# Reading the interface of a minibinder for histone H1

The starting design is a 77-residue minibinder that lays a strand and a helix against histone H1 from Bacillota, whose sequence here may represent a single domain.

Target: MKIKLSGIGALIKALNSETVNPRIKEAVKKNGADMHQKALELVPVDTGTLKRSITLEIKDGGLTAEVKEHTEYGVYLELGTRYMAAQPYMRPALNFVKDKFRNDLKKAVD

Starting binder: SEEEQEAAYQKAKELAAKLKRLIGKKQPVEVIVERDEDTGDVTLQIDLPDDGMELEIVTSNAQEIVEFLEDHIADAQ

Backbone model:
């Protein structure tokens, strides 16, 4: 499962892309790191294997942050099963940062 | 099962249209649900052009998209 934040649209809209570009990249990097950390805080940790499998990648020249889960069983943990209650971590991590990311993008282009 | 995944995918498309209508009353928005024919992965894209912000979820289980959209629809109402 992957969750992504992108500020490419904000850069395209900016009248002065040279000044705004580094501000957008900082907003992406900061909020991507916050999203990654939130997923790590929420993931159930009976072992370090699942927690270590959650990675952050900065893509598109710094304009996209991607948090990815690399396990075969993480989706079952997120959604739950007939025998196990849902313990979401990826969806809440995205929800946690989306409003702050919007505000940071607004400030970056201001 | 394959039947459950198809039902969840169709539900996700329905919820995406609903979320677009709800948010679209206030600002331009695109809410797109697609399935990769080769991998079966489902992608949700939410584009908010006024904010210059794009959000994306890619998952092998369409129910993840349903849950996310239901949360946002509840918030938008």
């Amino acid at each position: 499962m992957k969750i992504k934040l992108s500020g490419i649209g904000a850069l395209i809209k900016a009248l002065n892309s040279e000044t705004v570009n580094p501000r957008i990249k900082e907003a992406v990097k900061k909020n991507g790191a916050d999203m990654h950390q939130k997923a790590l805080e929420l993931v159930p940790v009976d072992t370090g294997t699942l927690k270590r499998s959650i990675t952050l990648e900065i893509k598109d020249g710094g304009l996209t942050a991607e948090v990815k889960e690399h396990t075969e069983y993480g989706v079952y943990l997120e959604l739950g099963t007939r025998y196990m209650a849902a313990q979401p971590y990826m969806r809440p991590a995205l929800n946690f940062v989306k409003d702050k990311f919007r505000n940071d993008l607004k400030k970056a282009v201001d | 099962s394959e039947e459950e995944q198809e039902a969840a995918y169709q539900k996700a498309k329905e919820l995406a249209a609903k979320l677009k209508r709800l948010i679209g009353k206030k600002q331009p928005v695109e809410v797109i649900v697609e399935r990769d024919e080769d991998t079966g992965d489902v992608t949700l894209q939410i584009d908010l052009p006024d904010d210059g912000m794009e959000l994306e979820i890619v998952t092998s289980n369409a129910q993840e998209i349903v849950e996310f959209l239901e949360d946002h629809i509840a918030d938008a109402q």

All structures and outcomes below come from computation, not from measurement.

The binder's strand 3 pairs with the target's N-terminal strand: binder Glu54, Glu56 and Val58 make backbone hydrogen bonds with target Ser6, Lys4 and Lys2. Binder Met53, Leu55 and Ile57 meet a largely hydrophobic surface. Alongside, the binder's helix 2 crosses the target's helices from Val75 to Lys98. This design is the first baseline, and a variant replaces the baseline only when predicted to bind better.

## Strand 3 and its flanking loops

Should the p.Asp50Tyr + p.Asn61Val variant bind the target worse than the baseline?

Prediction: Yes, far worse. In the baseline, binder Asp50 hydrogen-bonds through its backbone to target Lys13, and binder Asn61 rests against target Val75 and Leu79. Both loops lose a small polar residue, but the variant cannot be placed reliably, so its contacts offer no explanation.

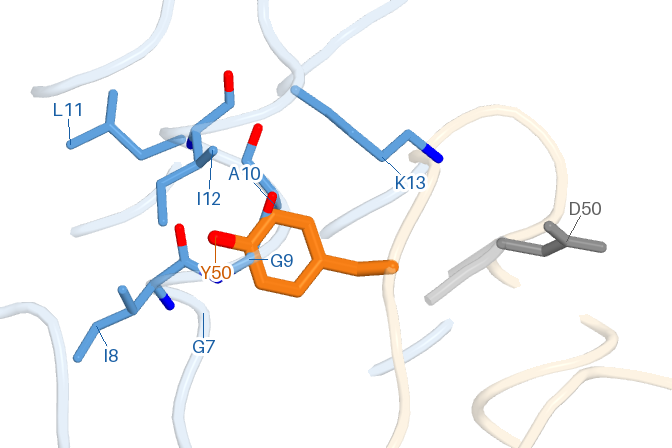
The p.Asp50Tyr substitution is overlaid on the baseline pose near target Gly7 to Lys13, with the old side chain gray, the new one orange and target residues blue. In every panel, a dashed line is a polar contact in that particular model; the text follows the consensus of the predictions, so the two can differ.

Is p.Gly52Asn + p.Ile57Arg + p.Gln63Val deleterious to binding?

Prediction: Yes, severely, and no dependable binding mode emerges. Originally, binder Gly52 bonds to the backbone of target Ala10, binder Ile57 meets target Ile3 and Leu94, and binder Gln63 touches target Leu79. Burying arginine among hydrophobic residues is a plausible cost, as is crowding the glycine site.

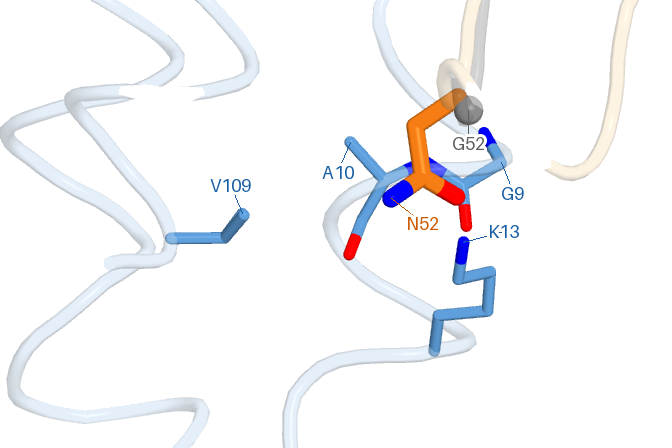
The p.Gly52Asn substitution is overlaid on the baseline pose near target Ala10, Lys13 and Val109.

Does p.Asp51Ser + p.Glu54Ala make this a weaker binder?

Prediction: Yes, weaker, and it sits differently. Binder position 51 trades a salt bridge with target Arg102 for a hydrogen bond. Binder Glu54 bonds to target Ser6 and Gly9, whereas its alanine replacement pairs with target Lys4, suggesting that the strands slip out of register.

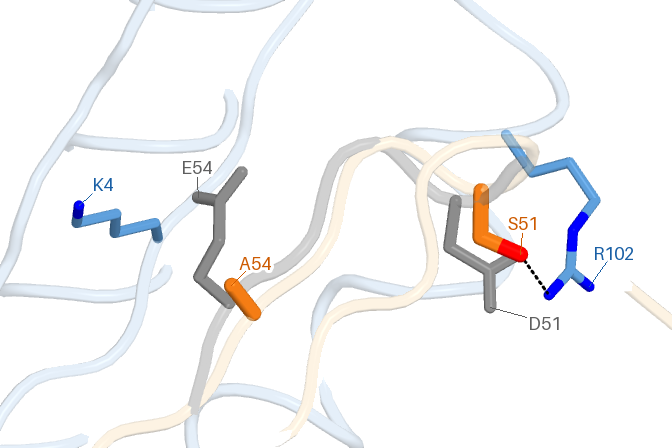
The p.Asp51Ser + p.Glu54Ala substitutions appear with target Lys4 and Arg102, the old binder overlaid on the new pose.

Is the p.Glu56Trp + p.Thr59Ile + p.Asn61Trp variant a poorer binder than the baseline?

Prediction: Yes, much poorer. Tryptophan cannot reproduce binder Glu56's salt bridge with target Lys4. Binder Thr59 only grazes target Met1, while Asn61's site beside target Val75 and Leu79 may lack room for a large ring. Without a trustworthy pose, these explanations remain conjecture.

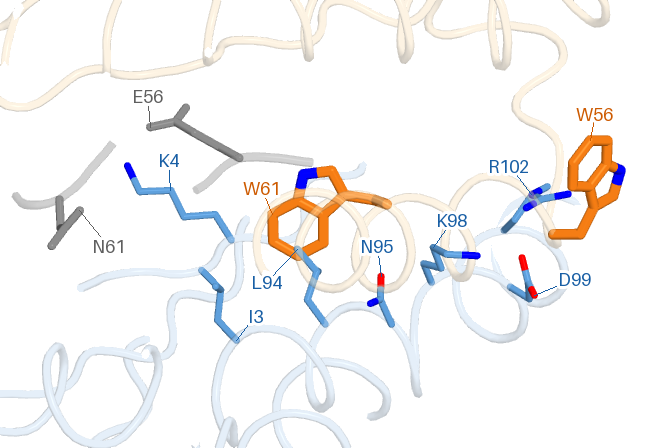
The p.Glu56Trp + p.Asn61Trp substitutions are overlaid on the baseline pose, with target residues including Ile3, Lys4 and Leu94.

Suppose p.Gly52Ile + p.Glu54Gln + p.Glu67Ser is introduced. What happens to binding?

Prediction: It decreases sharply, leaving the binder's placement uncertain. A branched side chain at binder position 52 could obstruct the backbone's approach to target Ala10. The other substitutions remove a charge beside target Ser6 and shorten a side chain lying against target Arg91, so the blame cannot be assigned.

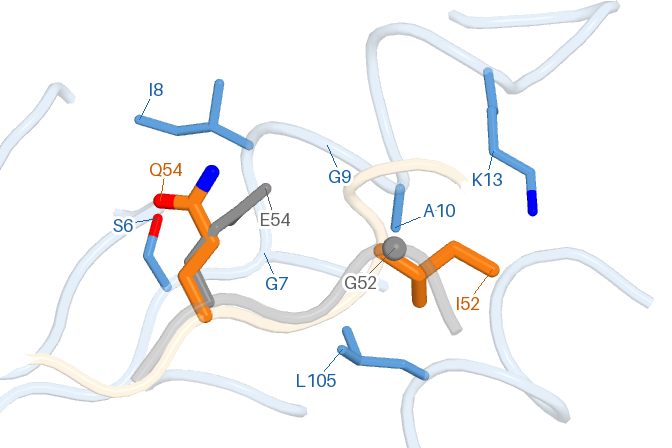
The p.Gly52Ile + p.Glu54Gln substitutions are overlaid on the baseline pose near target Ser6, Ala10 and Lys13.

If p.Glu54Lys + p.Val58Glu + p.Glu64Phe went into the binder, would the complex be more or less stable?

Prediction: More stable. Binder Glu64 sits close to the like charge of target Glu78; phenylalanine removes that charge and nestles against target Met1, Glu78, Met90 and Arg91. Binder Glu58 keeps the backbone pairing with target Lys2 and adds a salt bridge. Binder Lys54 stays paired with target Ser6 and touches target Ile8, giving up glutamate's side-chain hydrogen bonds.

Elsewhere, binder Glu67 gains a salt bridge to target Arg91, and binder Pro49 loses its bond to target Lys13. Better charge matching and hydrophobic packing probably both contribute. All three substitutions enter the baseline.

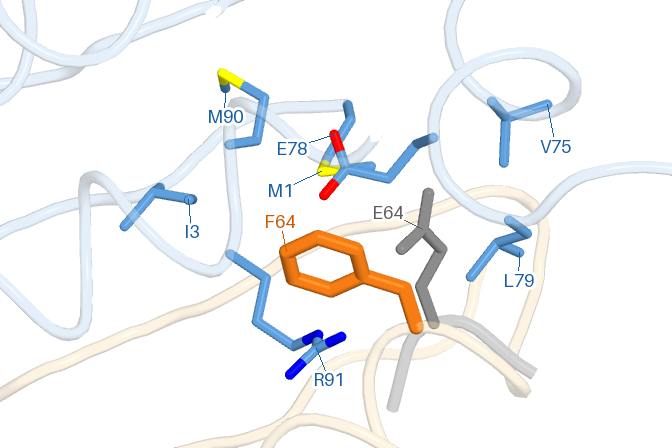
The p.Glu64Phe substitution appears among target Met1, Glu78, Leu79, Met90 and Arg91.

## Where strand 3 and helix 2 meet the target

Should the p.Glu56Asp + p.Glu67Ile variant bind worse than this new baseline?

Prediction: Yes, far worse, with no reliable pose. Aspartate shortens the binder side chain lying along target Lys4, and isoleucine cannot make binder Glu67's salt bridge with target Arg91. The latter is the more drastic chemical change, although this pair alone cannot separate them.

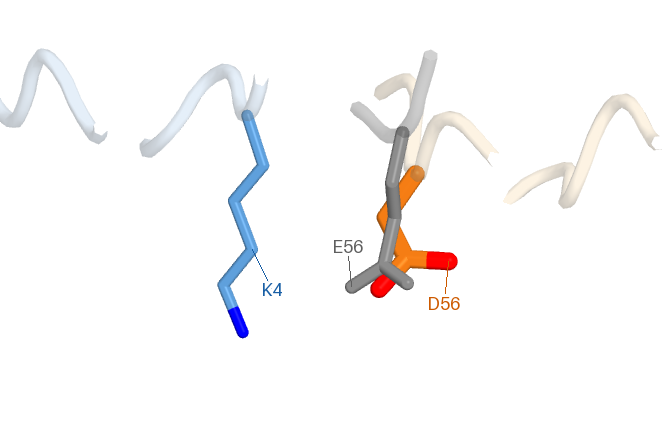
The p.Glu56Asp substitution is overlaid on the baseline pose beside target Lys4.

Is p.Gly52His + p.Asp75Pro deleterious to binding?

Prediction: Yes, strongly. Binder His52 touches target Ala10, Lys13 and Val109 but lacks glycine's backbone bond to Ala10, and binder Asp50 loses its bond to target Lys13. Binder Pro75 gives up a salt bridge with target Lys98 and may disturb the helix end. The new packing apparently cannot repay these losses.

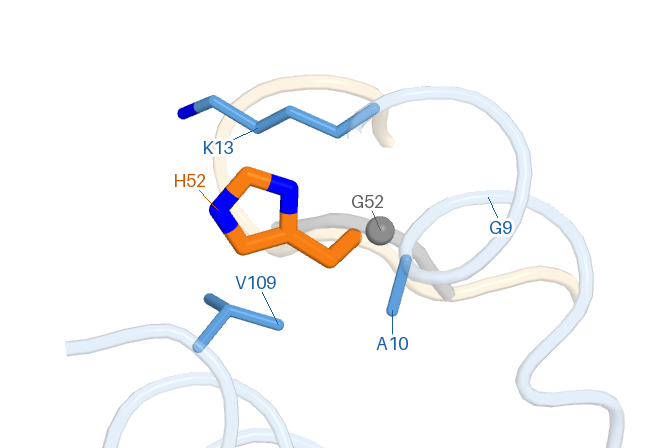
The p.Gly52His substitution appears with target Gly9, Ala10, Lys13 and Val109.

Does p.Val42Ile + p.Met53Phe + p.Phe64Glu make this a weaker binder?

Prediction: Yes, much weaker, in a different pose. Binder Met53 lies against target Phe101, Arg102 and Leu105, whereas phenylalanine there meets target Leu94 and Lys98. Binder position 64, glutamate again, leaves its site for target Tyr76. Binder position 42 makes no consistent contact either way. A rigid ring at 53 and a restored charge at 64 could each disfavor the original fit.

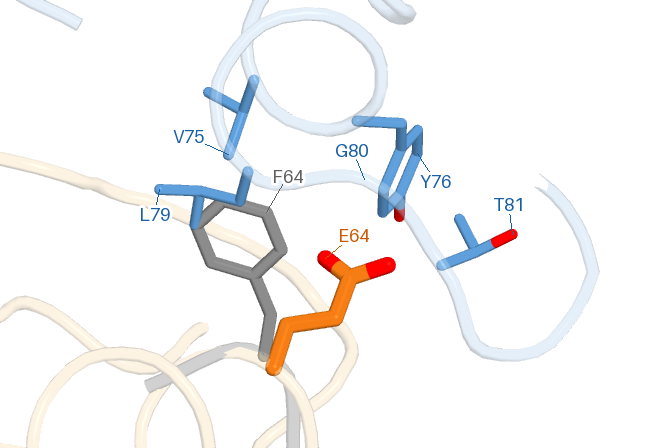
The p.Phe64Glu substitution appears near target Val75, Tyr76 and Leu79, the old binder overlaid on the new pose.

Is the p.Thr59Ser variant a poorer binder than the baseline?

Prediction: No, it is a better binder. Binder Thr59 brushes target Met1, and serine brushes both Met1 and Val75, which hardly explains the gain. Removing a methyl group may let helix 2 settle differently: binder Glu67 now reaches target Leu79 and binder Phe68 reaches target Ile3, although binder Phe64 leaves target Arg91. Ser59 is carried forward.

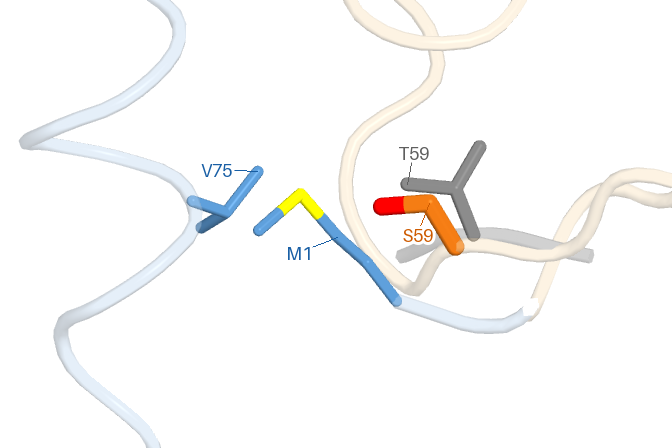
The p.Thr59Ser substitution appears beside target Met1 and Val75.

Suppose p.Glu58Lys + p.Asp71Asn is introduced. What happens to binding?

Prediction: It decreases. Binder Lys58 keeps the backbone pairing with target Lys2 but replaces a salt bridge with neighboring positive charges. Binder Asn71 still touches target Arg91, without aspartate's salt bridge to it or hydrogen bond to target Asn95. New hydrogen bonds to target Lys13 and Lys98 seem insufficient to offset losing two acidic partners.

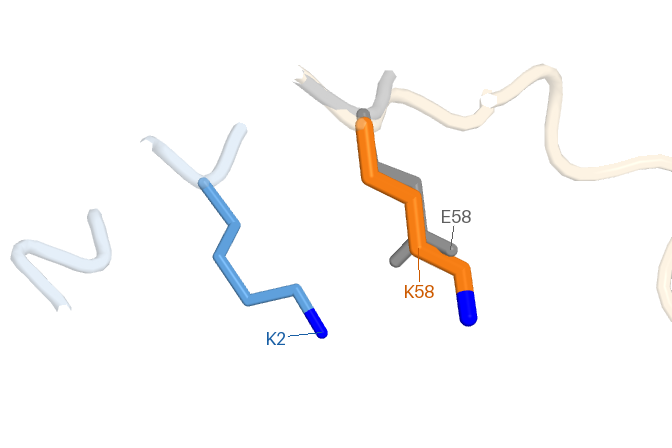
The p.Glu58Lys substitution appears beside target Lys2.

If p.Met53Leu + p.Glu58Asn went into the binder, would the complex be more or less stable?

Prediction: Far less stable. Binder Leu53 meets target Lys98 instead of the patch around Phe101. Binder Asn58 loses both the pairing and the salt bridge with target Lys2, merely skimming target Val75. Helix 2 also loses contacts with target Arg91, suggesting a broad displacement that either substitution could cause.

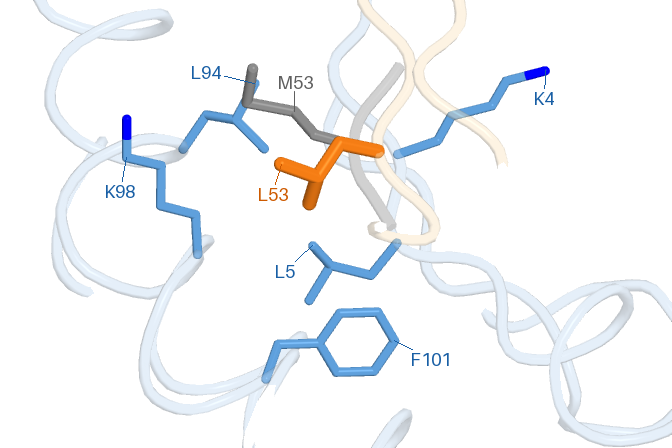
The p.Met53Leu substitution appears near target Leu94, Lys98 and Phe101, the old binder overlaid on the new pose.

Should the p.Phe68Ile + p.His72Phe variant bind worse than the baseline?

Prediction: No, it should bind better. Binder Ile68 retains contact with target Arg91 and Leu94 but not Ile3, and binder Phe72 lies against target Lys98, as histidine does. Binder Leu55 gains packing with target Leu5 and Phe101, and binder Phe64 regains target Arg91. A smaller residue at 68 and a less polar ring at 72 may let the surfaces fit more closely. Both join the baseline, their separate contributions unknown.

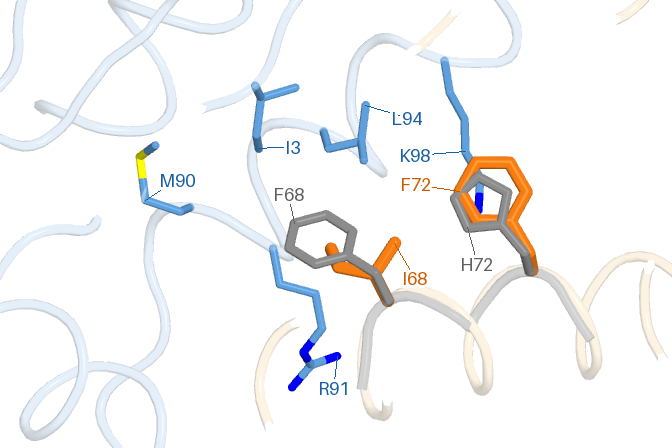
The p.Phe68Ile + p.His72Phe substitutions appear with target Ile3, Arg91, Leu94 and Lys98.

## Around target Arg102, Lys4 and Met1

Is p.Asp51Glu + p.Met53Asp deleterious to binding?

Prediction: No, it is roughly neutral. Binder Glu51 preserves aspartate's contact with target Arg102 and salt bridge with target Lys106. Binder Asp53 loses target Leu105 but still touches Phe101 and forms a salt bridge with Arg102. That charge pairing may compensate for reduced packing. The baseline stays as it is.

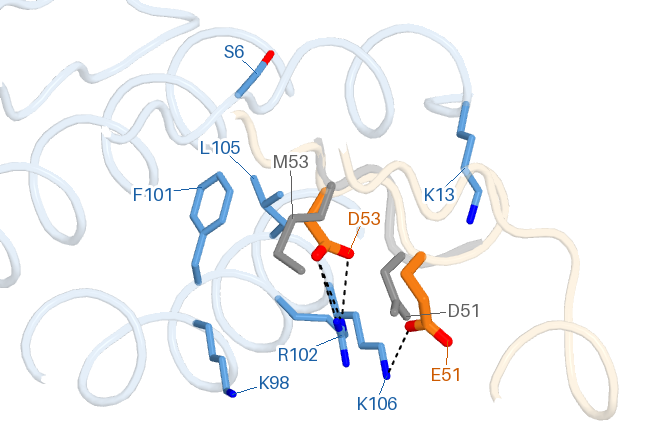
The p.Asp51Glu + p.Met53Asp substitutions appear with target Phe101, Arg102, Leu105 and Lys106.

Does p.Glu56Asp alone make this a weaker binder?

Prediction: No, binding is essentially unchanged. Binder Asp56 lacks the baseline's salt bridge to target Lys4 but keeps the backbone bond and packing. This points toward p.Glu67Ile as the trouble in the earlier pair, although the baseline has since changed. Aspartate is not adopted.

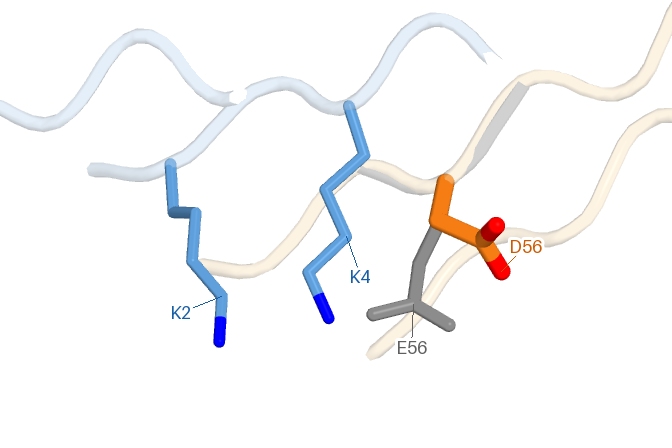
The p.Glu56Asp substitution appears with target Lys2 and Lys4.

Is the p.Glu56Gly variant a poorer binder than the baseline?

Prediction: No, it is about equivalent. Glycine loses both the packing and the salt bridge with target Lys4, leaving only the backbone bond. Binder position 56 therefore seems to contribute mainly through strand pairing. The baseline keeps Glu56.

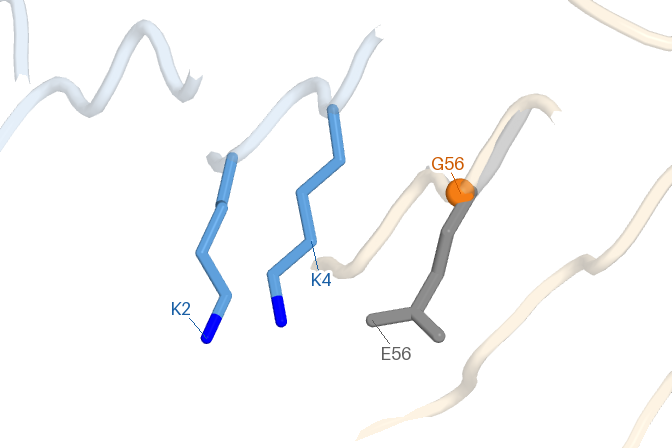
The p.Glu56Gly substitution appears with target Lys2 and Lys4.

Suppose p.Glu56Leu + p.Phe64Tyr is introduced. What happens to binding?

Prediction: It decreases. Binder Leu56 stays paired with target Lys4, without the salt bridge. Binder Tyr64 keeps target Met1, Glu78 and Leu79 but loses Met90 and Arg91. Since position 56 tolerates losing its charge, a poorly accommodated tyrosine hydroxyl is the likelier cause, though leucine is not tested alone.

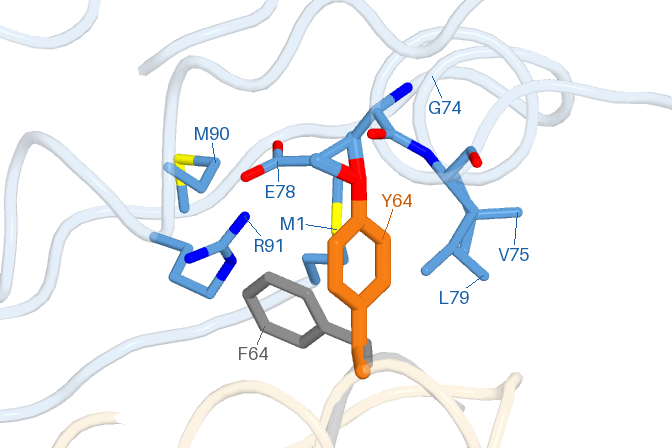
The p.Phe64Tyr substitution appears among target Met1, Glu78, Leu79, Met90 and Arg91.

If p.Asp51Asn + p.Glu56Met + p.Asp75Glu went into the binder, would the complex be more or less stable?

Prediction: Less stable. Binder Asn51 and Met56 lose salt bridges with target Lys106 and Lys4, respectively. Binder Glu75 still pairs with target Lys98 but approaches the like charge of target Asp99. Poorer electrostatics plausibly outweigh a regained bond between binder Pro49 and target Lys13.

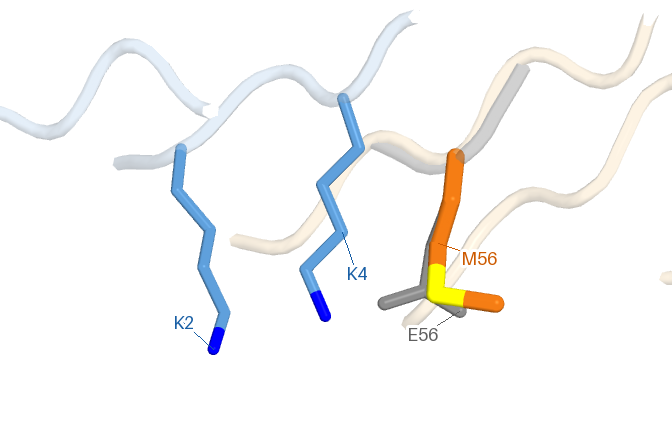
The p.Glu56Met substitution appears with target Lys2 and Lys4.

## The whole interface

The best design carries p.Glu54Lys + p.Val58Glu + p.Thr59Ser + p.Glu64Phe + p.Phe68Ile + p.His72Phe. It is predicted to bind far better than the start, with a confidently modelled interface.

Final binder: SEEEQEAAYQKAKELAAKLKRLIGKKQPVEVIVERDEDTGDVTLQIDLPDDGMKLEIESSNAQFIVEILEDFIADAQ

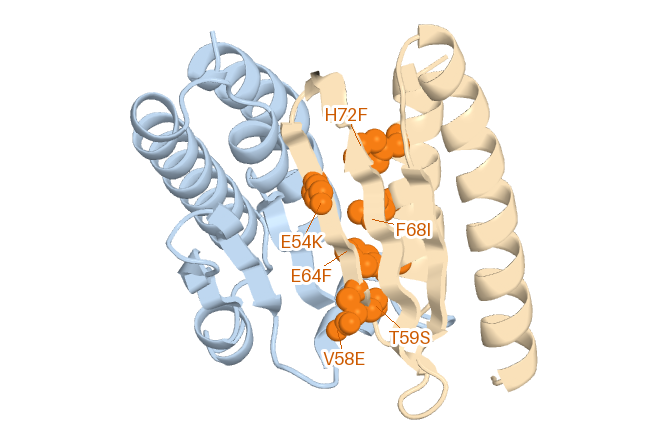
The final complex shows the target in pale blue, the binder in pale orange and the side chains that differ from the start as orange spheres.

The predictions favor a binder strand whose positions 52, 54, 56 and 58 bond to the target's backbone. Glycine appears preferable at 52, since every variant replacing it fares far worse, though always alongside other substitutions. Position 56 tolerates aspartate or glycine, and serine outperforms threonine at 59.

They also favor a hydrophobic center: binder Leu55, Ile57, Phe64 and Ile68 against target Met1, Ile3, Leu5, Met90, Leu94 and Phe101, with binder Phe72 along target Lys98. Binder position 53 accommodates methionine or, alongside Glu51, aspartate.

Around that center, the favored partners are acidic: binder 51 for target Lys106, 58 for Lys2, 67 and 71 for Arg91, and 75 for Lys98. Judging mostly from combined substitutions, the predictions argue against neutralizing these acids, adding bulk at 52, burying a charge at 57, using leucine or phenylalanine at 53, or placing a charge or hydroxyl at 64.